# Nanobody mutants against Plasmodium ribosomal protein L17

Target, from Plasmodium 60S ribosomal protein L17: MYNGAKGAGVDLRVHFKNTYEAARAIRRMKLLEAKKYLNDVIEKKRCVPFRKYNGGVGRTNQAKEFNHTQGRWPAKSCKFLLNILDNVQANAEVNIYMK

Starting nanobody, numbered sequentially along the chain: QVQLVESGGGLVQPGGRLRLSCAASGFTGIIIMVQWYRQSPGTERELVAAIRILDGETDYGDSVKGRFTISRDNAKTTVYLEMNSLKPEDTATYYCSALGLLDDYWGRGTQVTVSS

Predicted starting complex, target first:
Amino acid sequence: MYNGAKGAGVDLRVHFKNTYEAARAIRRMKLLEAKKYLNDVIEKKRCVPFRKYNGGVGRTNQAKEFNHTQGRWPAKSCKFLLNILDNVQANAEVNIYMK
Amino acid sequence: QVQLVESGGGLVQPGGRLRLSCAASGFTGIIIMVQWYRQSPGTERELVAAIRILDGETDYGDSVKGRFTISRDNAKTTVYLEMNSLKPEDTATYYCSALGLLDDYWGRGTQVTVSS
């Protein structure tokens, strides 16, 4: 079981940790790049590097692009962030940073 | 620039109650989650409670379940921590933090002391 018996979004502590790592991964990406990346993670084509909450996190070759070794595929957190990105209104800071 | 300001700390007796507030000011973009942490001298920070701002989902540390409640106001600009049945081991500096889409934010902390 890659994510244990519970889904990533059932326990808010686990959801927080997964969402934290996913959000940090996309902060330096442009909006379209971030959406593509999050979909790639959901399809297990790319991983989210786990840097802060990395206890017990397995290793994956997919973390190499981030100069890291540990990564996961928190699909619920990625879908949650995709919904946020899809519904982002004209927020000047978000549009400037991520466009 | 986002500033988080904690308030509501103080000295209370065992069994007492306190309500902490965490107010965000300034431009934050989108705030995803807000959490309360606490730390006593010589210890690591302990997660106390968390709330997902957009839908109000909450979670709690095992040591405070049933005694503490995290909530938000209707405007979603202030997050509260209601602390009931306080014990001496709840003595700590309490910090709020926010996970945002673009950045993370911390408050300066407010002291809670539970003593006879």

All structures and binding outcomes here are computed predictions, and none has been tested experimentally.

## 1. Q35R, L99E and D103E

In the starting binder, the first template, Q35 (CDR1) rests on target F16, while CDR3 residues L99 and D103 meet target Y20 and graze R27, respectively. This triple mutant is predicted to lose much affinity. It cannot be placed reliably, perhaps because it brings charges against aromatic surfaces.

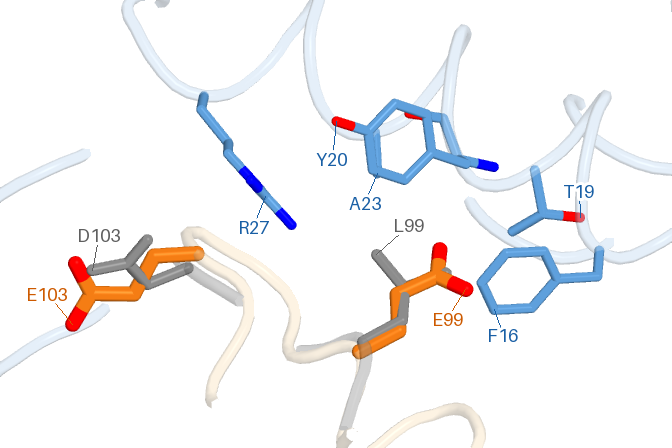
L99E and D103E laid onto the template's pose near target Y20 and R27, with old side chains gray, new ones orange and target residues blue. In every panel, a dashed line is a polar contact in that particular model; the discussion ignores those that don't recur across predictions.

## 2. R52L, E57D and L102D

In the binder's CDR2, R52 hydrogen-bonds to target H15 and contacts F80, and E57 skims L12. Binder L102 (CDR3) lies against target E93, Y97 and M98. If these mutations are made, the binder is expected to bind better, and the mutant becomes the template. In a shifted pose, L52 contacts target F16 and F80, while D57 meets F16 and forms a salt bridge with R13. Leucine between aromatic rings and the new charge pair plausibly outweigh the contacts surrendered at binder position 102.

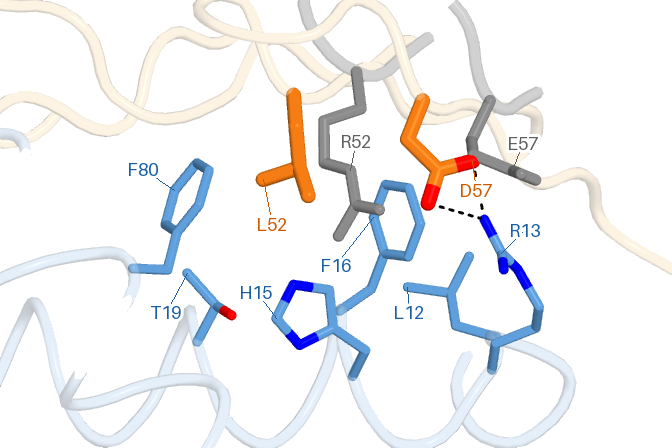
R52L and E57D with target R13, H15, F16 and F80.

## 3. L54A and L99V

Binder L54 (CDR2) sits against target F80 and I84, and L99 against Y20. Modelled with the target, this mutant is seemingly a stronger binder and is carried forward. Both smaller residues keep their partners, and binder I32 regains contact with target I84. Less bulk may let the loops settle more comfortably.

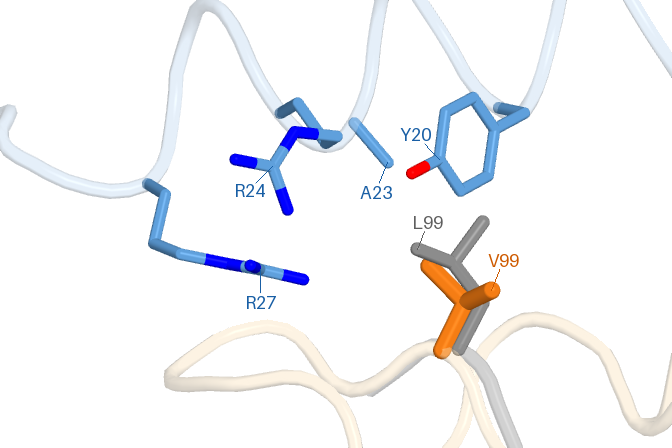
L99V with target Y20, A23, R24 and R27.

## 4. T28V and L52S

Binder T28 (CDR1) grazes target K99, and L52 spans F16 and F80. Following these mutations, predicted binding is far weaker, so the template stands. V28 has no lasting partner, S52 reaches only target F16, and binder I32 leaves I84. Serine is probably too small and polar to bridge the aromatic rings.

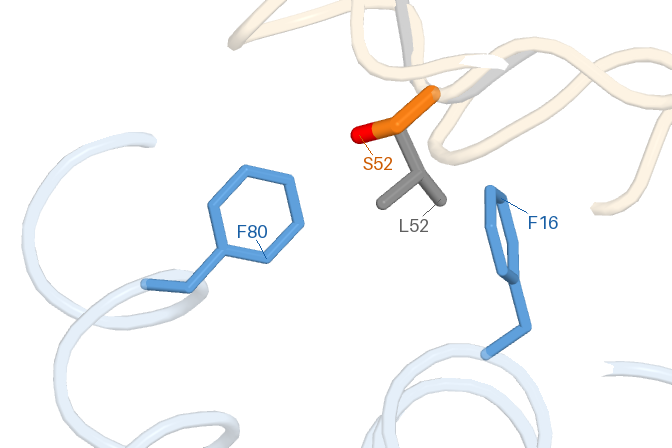
L52S beside target F16 and F80, with the template laid onto the new pose.

## 5. G29S and G100A

Binder G29 (CDR1) makes no lasting contact, and the backbone of G100 (CDR3) hydrogen-bonds to target R27. The double mutant gains predicted affinity and becomes the template. S29 stays unengaged, but the binder repositions: the A100 and L101 backbones bond to target R24, I30 replaces I32 on I84, and D104 loses its R27 salt bridge while hydrogen-bonding to Y20. Replacing flexible glycines may steady the loops.

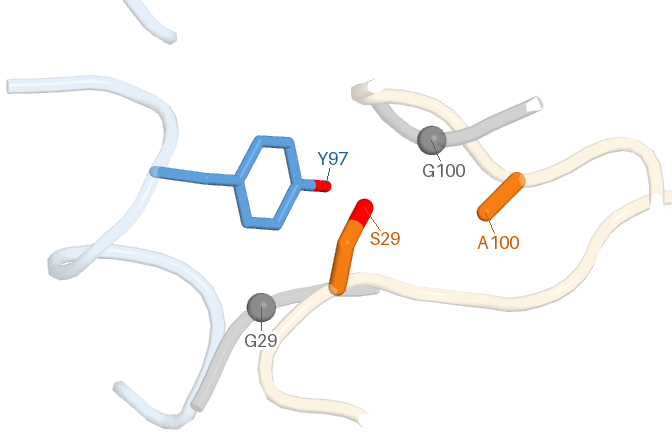
G100A and G29S with target Y97.

## 6. D57N and D104S

Binder D57 pairs with target R13 and contacts F16, while D104 (CDR3) engages Y20 and pairs with R24. If both are replaced, the binder is predicted to bind worse, and the template is kept. N57 retains F16 and S104 hydrogen-bonds to R24, but both salt bridges vanish. Neutral side chains probably complement these target arginines less well.

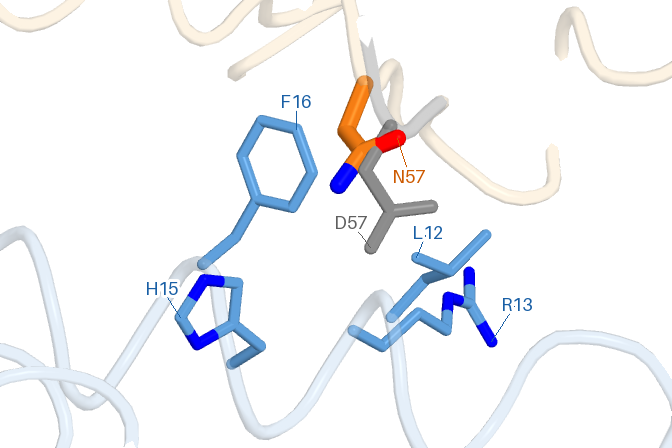
D57N with target L12, R13, H15 and F16.

## 7. L101M and D102I

Binder L101 (CDR3) contacts target I26 and bonds to R24 through its backbone, while D102 brushes R24 and R27. The modelled mutant appears to be a weaker binder and is set aside. In an altered pose, M101 meets target I26 and Y97, I102 meets I96, and the loop's backbone bonds move to R27. These contacts do not clearly explain the decline.

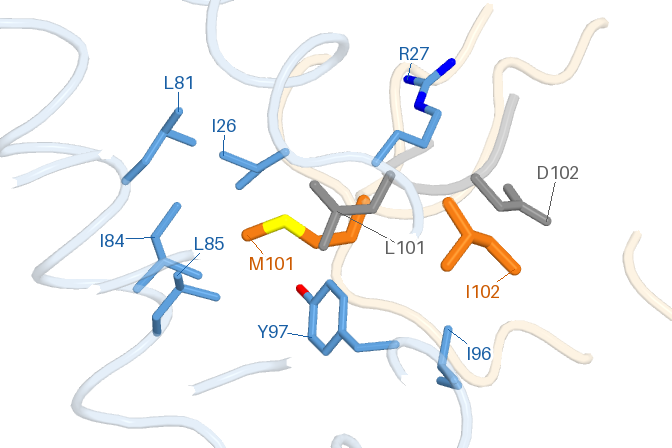
L101M and D102I with target I26, R27, I96 and Y97.

## 8. D59G and D102V

Binder D59 (CDR2) lies against target L12, R13 and F16 and hydrogen-bonds to the R13 backbone, whereas D102 is peripheral. Following these mutations, computed binding is much weaker, leaving the template unchanged. The binder moves, G59 loses hold of the target, and V102 only skims R27. Removing the well-connected D59 side chain is the likelier cause.

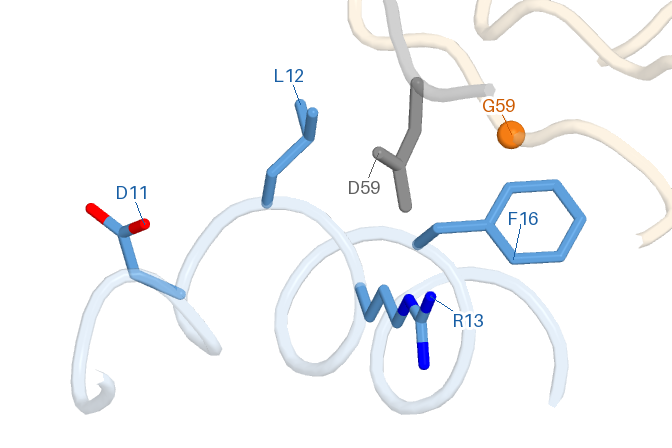
D59G with target L12, R13 and F16.

## 9. I30V, I51V and L52F

Binder I30 (CDR1) contacts target I84 and V88, I51 (CDR2) grazes F16, and L52 spans F16 and F80. This mutant loses predicted affinity and is not retained. F52 adds target H15 and T19, but in the shifted pose binder A54 and D55 leave F80, D57 leaves F16, and V30 only brushes its partners. The larger ring may displace its neighbours.

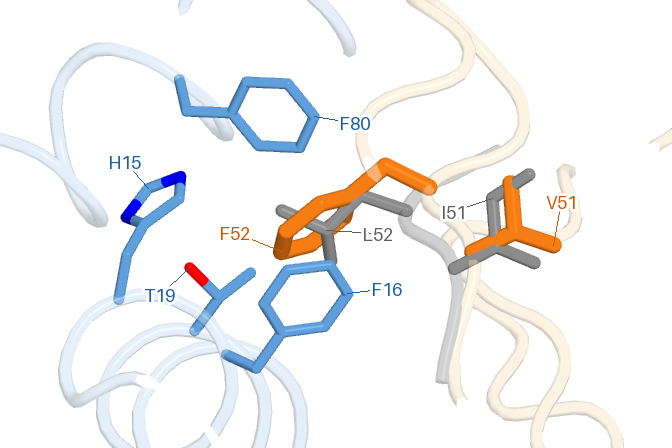
L52F and I51V with target H15, F16, T19 and F80.

## 10. S29L and D59E

Binder S29 has no steady partner, while D59 engages target L12, R13 and F16. If these mutations are made, the binder is expected to bind far worse, so the template stays. L29 remains unengaged, and E59 keeps the bond to the R13 backbone but no longer nestles against that residue. Glutamate may be too long, although so small a contact change hardly explains the drop.

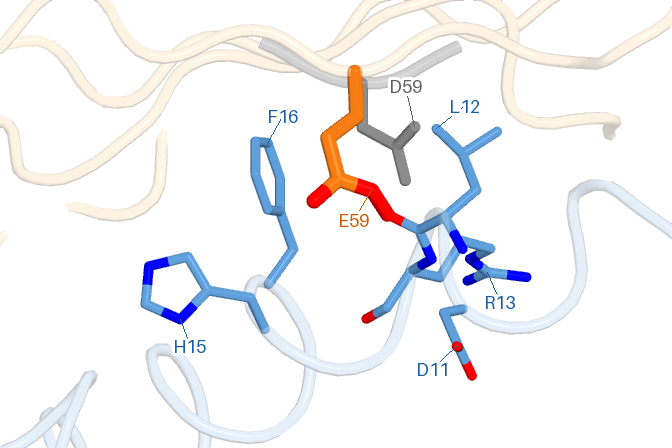
D59E with target L12, R13 and F16.

## 11. S29E and A54K

Binder S29 makes no lasting contact, and A54 rests on target F80 and I84. In the modelled complex, this mutant seems a weaker binder and is dropped. E29 finds no partner, and K54 adds a hydrogen bond to target N83. However, the binder moves, bringing its D62 near the like-charged target D11 and pulling L101 off I26, which may outweigh the new bond.

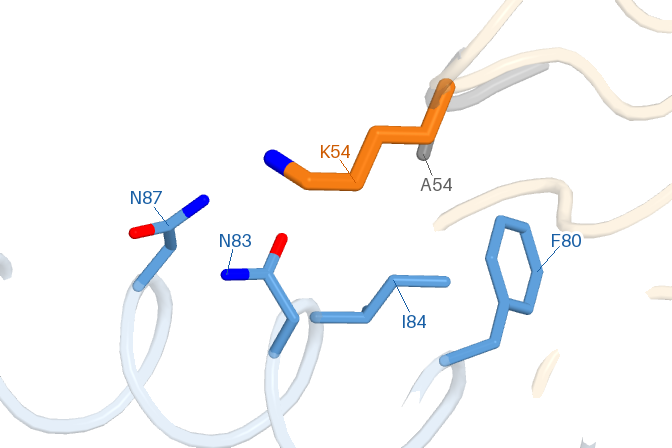
A54K with target F80, N83 and I84.

## 12. I30Q, V99Y and A100Y

Binder I30 contacts target I84 and V88, V99 contacts Y20, and the A100 backbone bonds to R24. Following these mutations, predicted binding is far weaker, and the template is kept. No dependable pose emerges. Adjacent tyrosines may crowd CDR3, and glutamine is likely a poor match for a nonpolar patch.

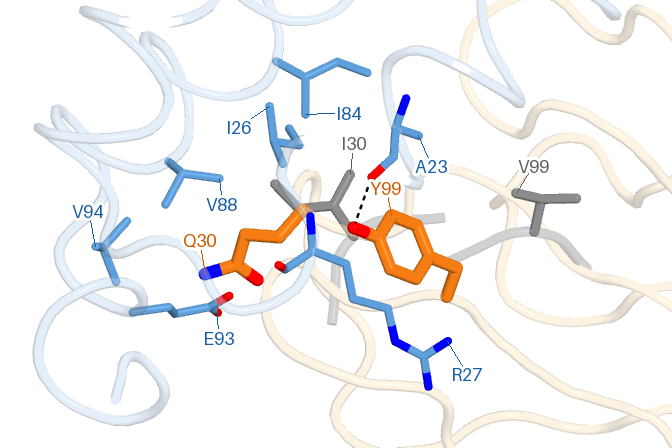
I30Q and V99Y with target A23, R27, I84 and V88.

## 13. A54Y and D104M

Binder A54 touches target F80 and I84, while D104 hydrogen-bonds to Y20 and pairs with R24. The mutant is predicted to lose affinity and is not carried forward. Y54 keeps only I84, and M104 only nonpolar contact with Y20. As with D104S, the missing charge may matter, and tyrosine may be too bulky at position 54.

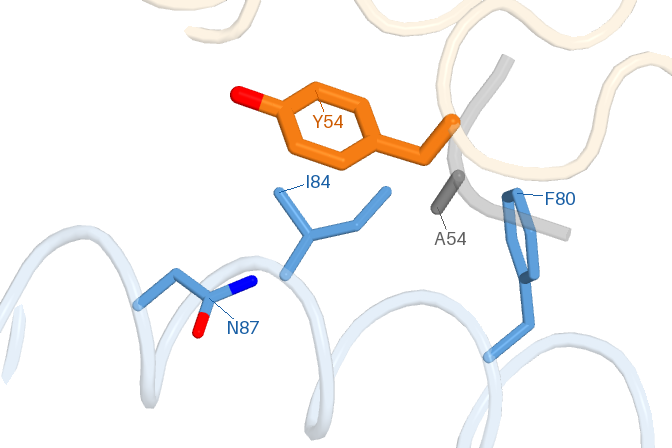
A54Y with target F80, I84 and N87.

## 14. A100G and L101W

The backbones of binder A100 and L101 bond to target R24, and L101 also contacts I26. If both mutations are made, modelled binding is worse, so the template remains. The binder resettles with G100 bonded to target R27, W101 against I26 and L85, and D104 gaining R27 but leaving Y20. Renewed glycine flexibility or tryptophan's bulk could be responsible.

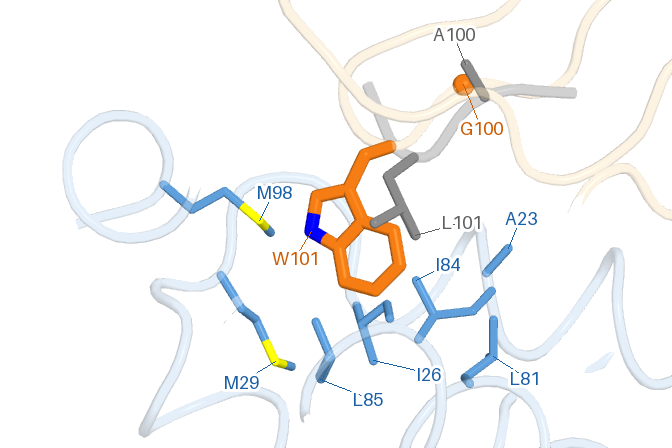
L101W and A100G with target I26, L81 and L85.

## 15. I32P, L52I and A100V

Binder I32 (CDR1) contacts target L81, L52 spans F16 and F80, and A100 bonds to R24. As modelled, this mutant appears a much weaker binder and is discarded. Its placement is unreliable. Proline and the β-branched residues all restrict the backbone and might distort the loops, but their effects cannot be separated.

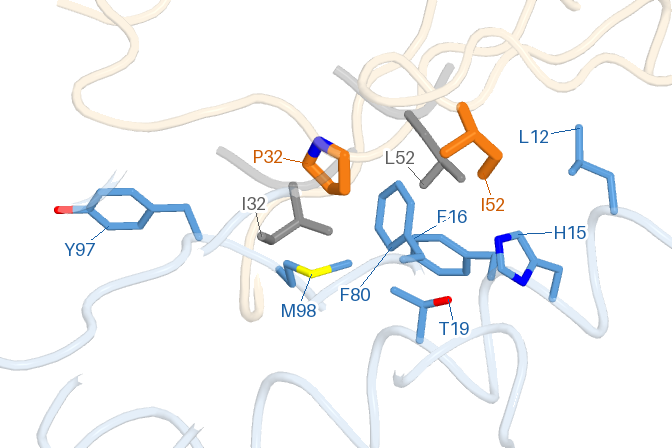
L52I and I32P with target F16, F80 and Y97.

## 16. A100Q and D103E

Binder A100 bonds to target R24, and D103 now forms a salt bridge with R27. Following these mutations, the binder is predicted to bind far more weakly, and the template is retained. Neither new residue holds a steady contact, and binder L101 loses its bond to R24. The longer side chains probably fit poorly beside the target's arginines.

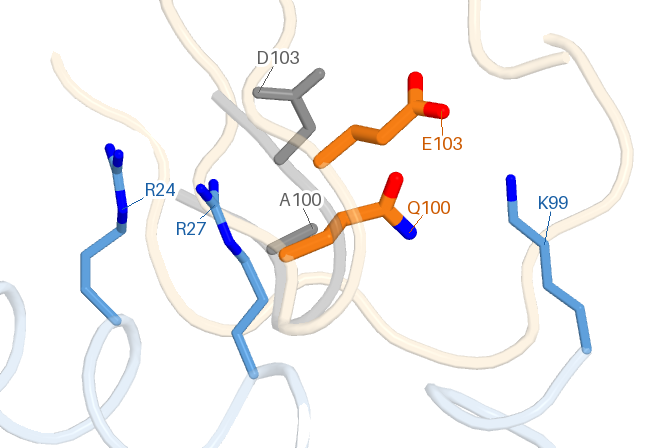
D103E and A100Q with target R24 and R27.

## 17. F27W and T28W

Neither binder F27 nor T28, both in CDR1, has a steady target contact. The double mutant gains predicted affinity and becomes the template. W27 lies against target E93, V94 and Y97, while W28 stays unengaged. Binder Q1 reaches Y97, I32 replaces I30 on I84, and CDR3's backbone bonding switches from R24 to R27. The broad W27 ring probably helps by extending the interface.

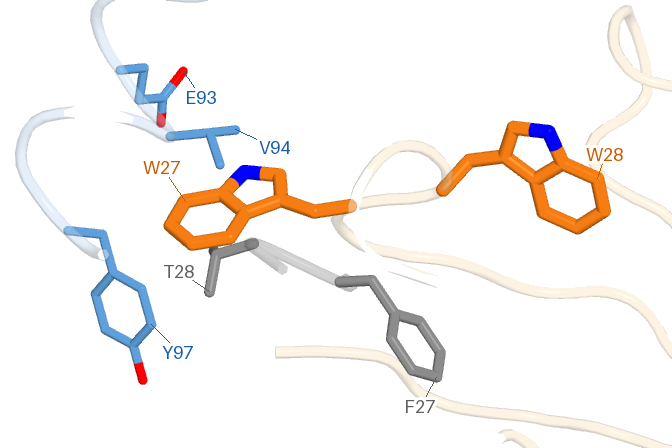
F27W and T28W near target E93, V94 and Y97, with the previous template laid onto the new pose.

## What the predictions favor

Mutant 17 is the best design overall, with a confidently modelled interface and far better predicted binding than the start. It carries F27W, T28W, G29S, R52L, L54A, E57D, L99V, G100A and L102D.

Final sequence: QVQLVESGGGLVQPGGRLRLSCAASGWWSIIIMVQWYRQSPGTERELVAAILIADGDTDYGDSVKGRFTISRDNAKTTVYLEMNSLKPEDTATYYCSAVALDDDYWGRGTQVTVSS

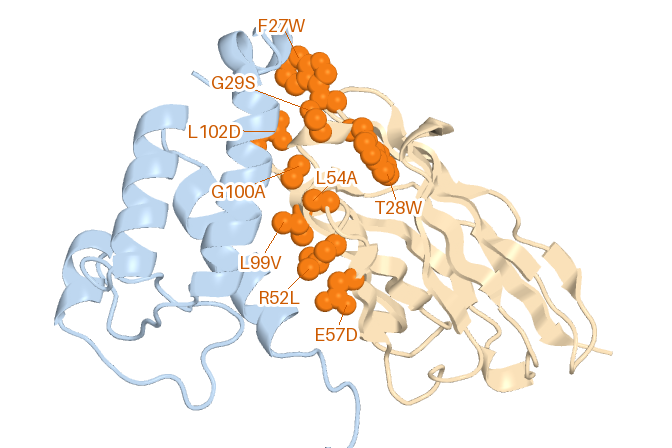
The final complex, with the target pale blue, the binder pale orange and side chains that differ from the start as orange spheres.

Because mutations always came in groups, preferences at single positions are inferences. The predictions favor compact nonpolar side chains on the target's hydrophobic helical surface: binder L52 between target F16 and F80, A54 on F80 and I84, and V99 on Y20. Binder I32 covers target L81 and I84, M33 adds to F16, and L101 covers L85 and M98. A large aromatic is favored at binder position 27, facing target E93, V94 and Y97.

Near the target's arginines, the predictions favor aspartates. Binder D57 and D59 lie on target F16, with D59 also against R13, and D104 forms salt bridges with R24 and R27. The backbones of binder A100 and D103 also bond to R27.

The models disfavor neutralizing binder D57, D59 or D104, lengthening D59 or D103 to glutamate, and replacing L52 with serine, isoleucine or phenylalanine. They also argue against bulky residues at binder positions 54 and 99, and anything larger than alanine at 100.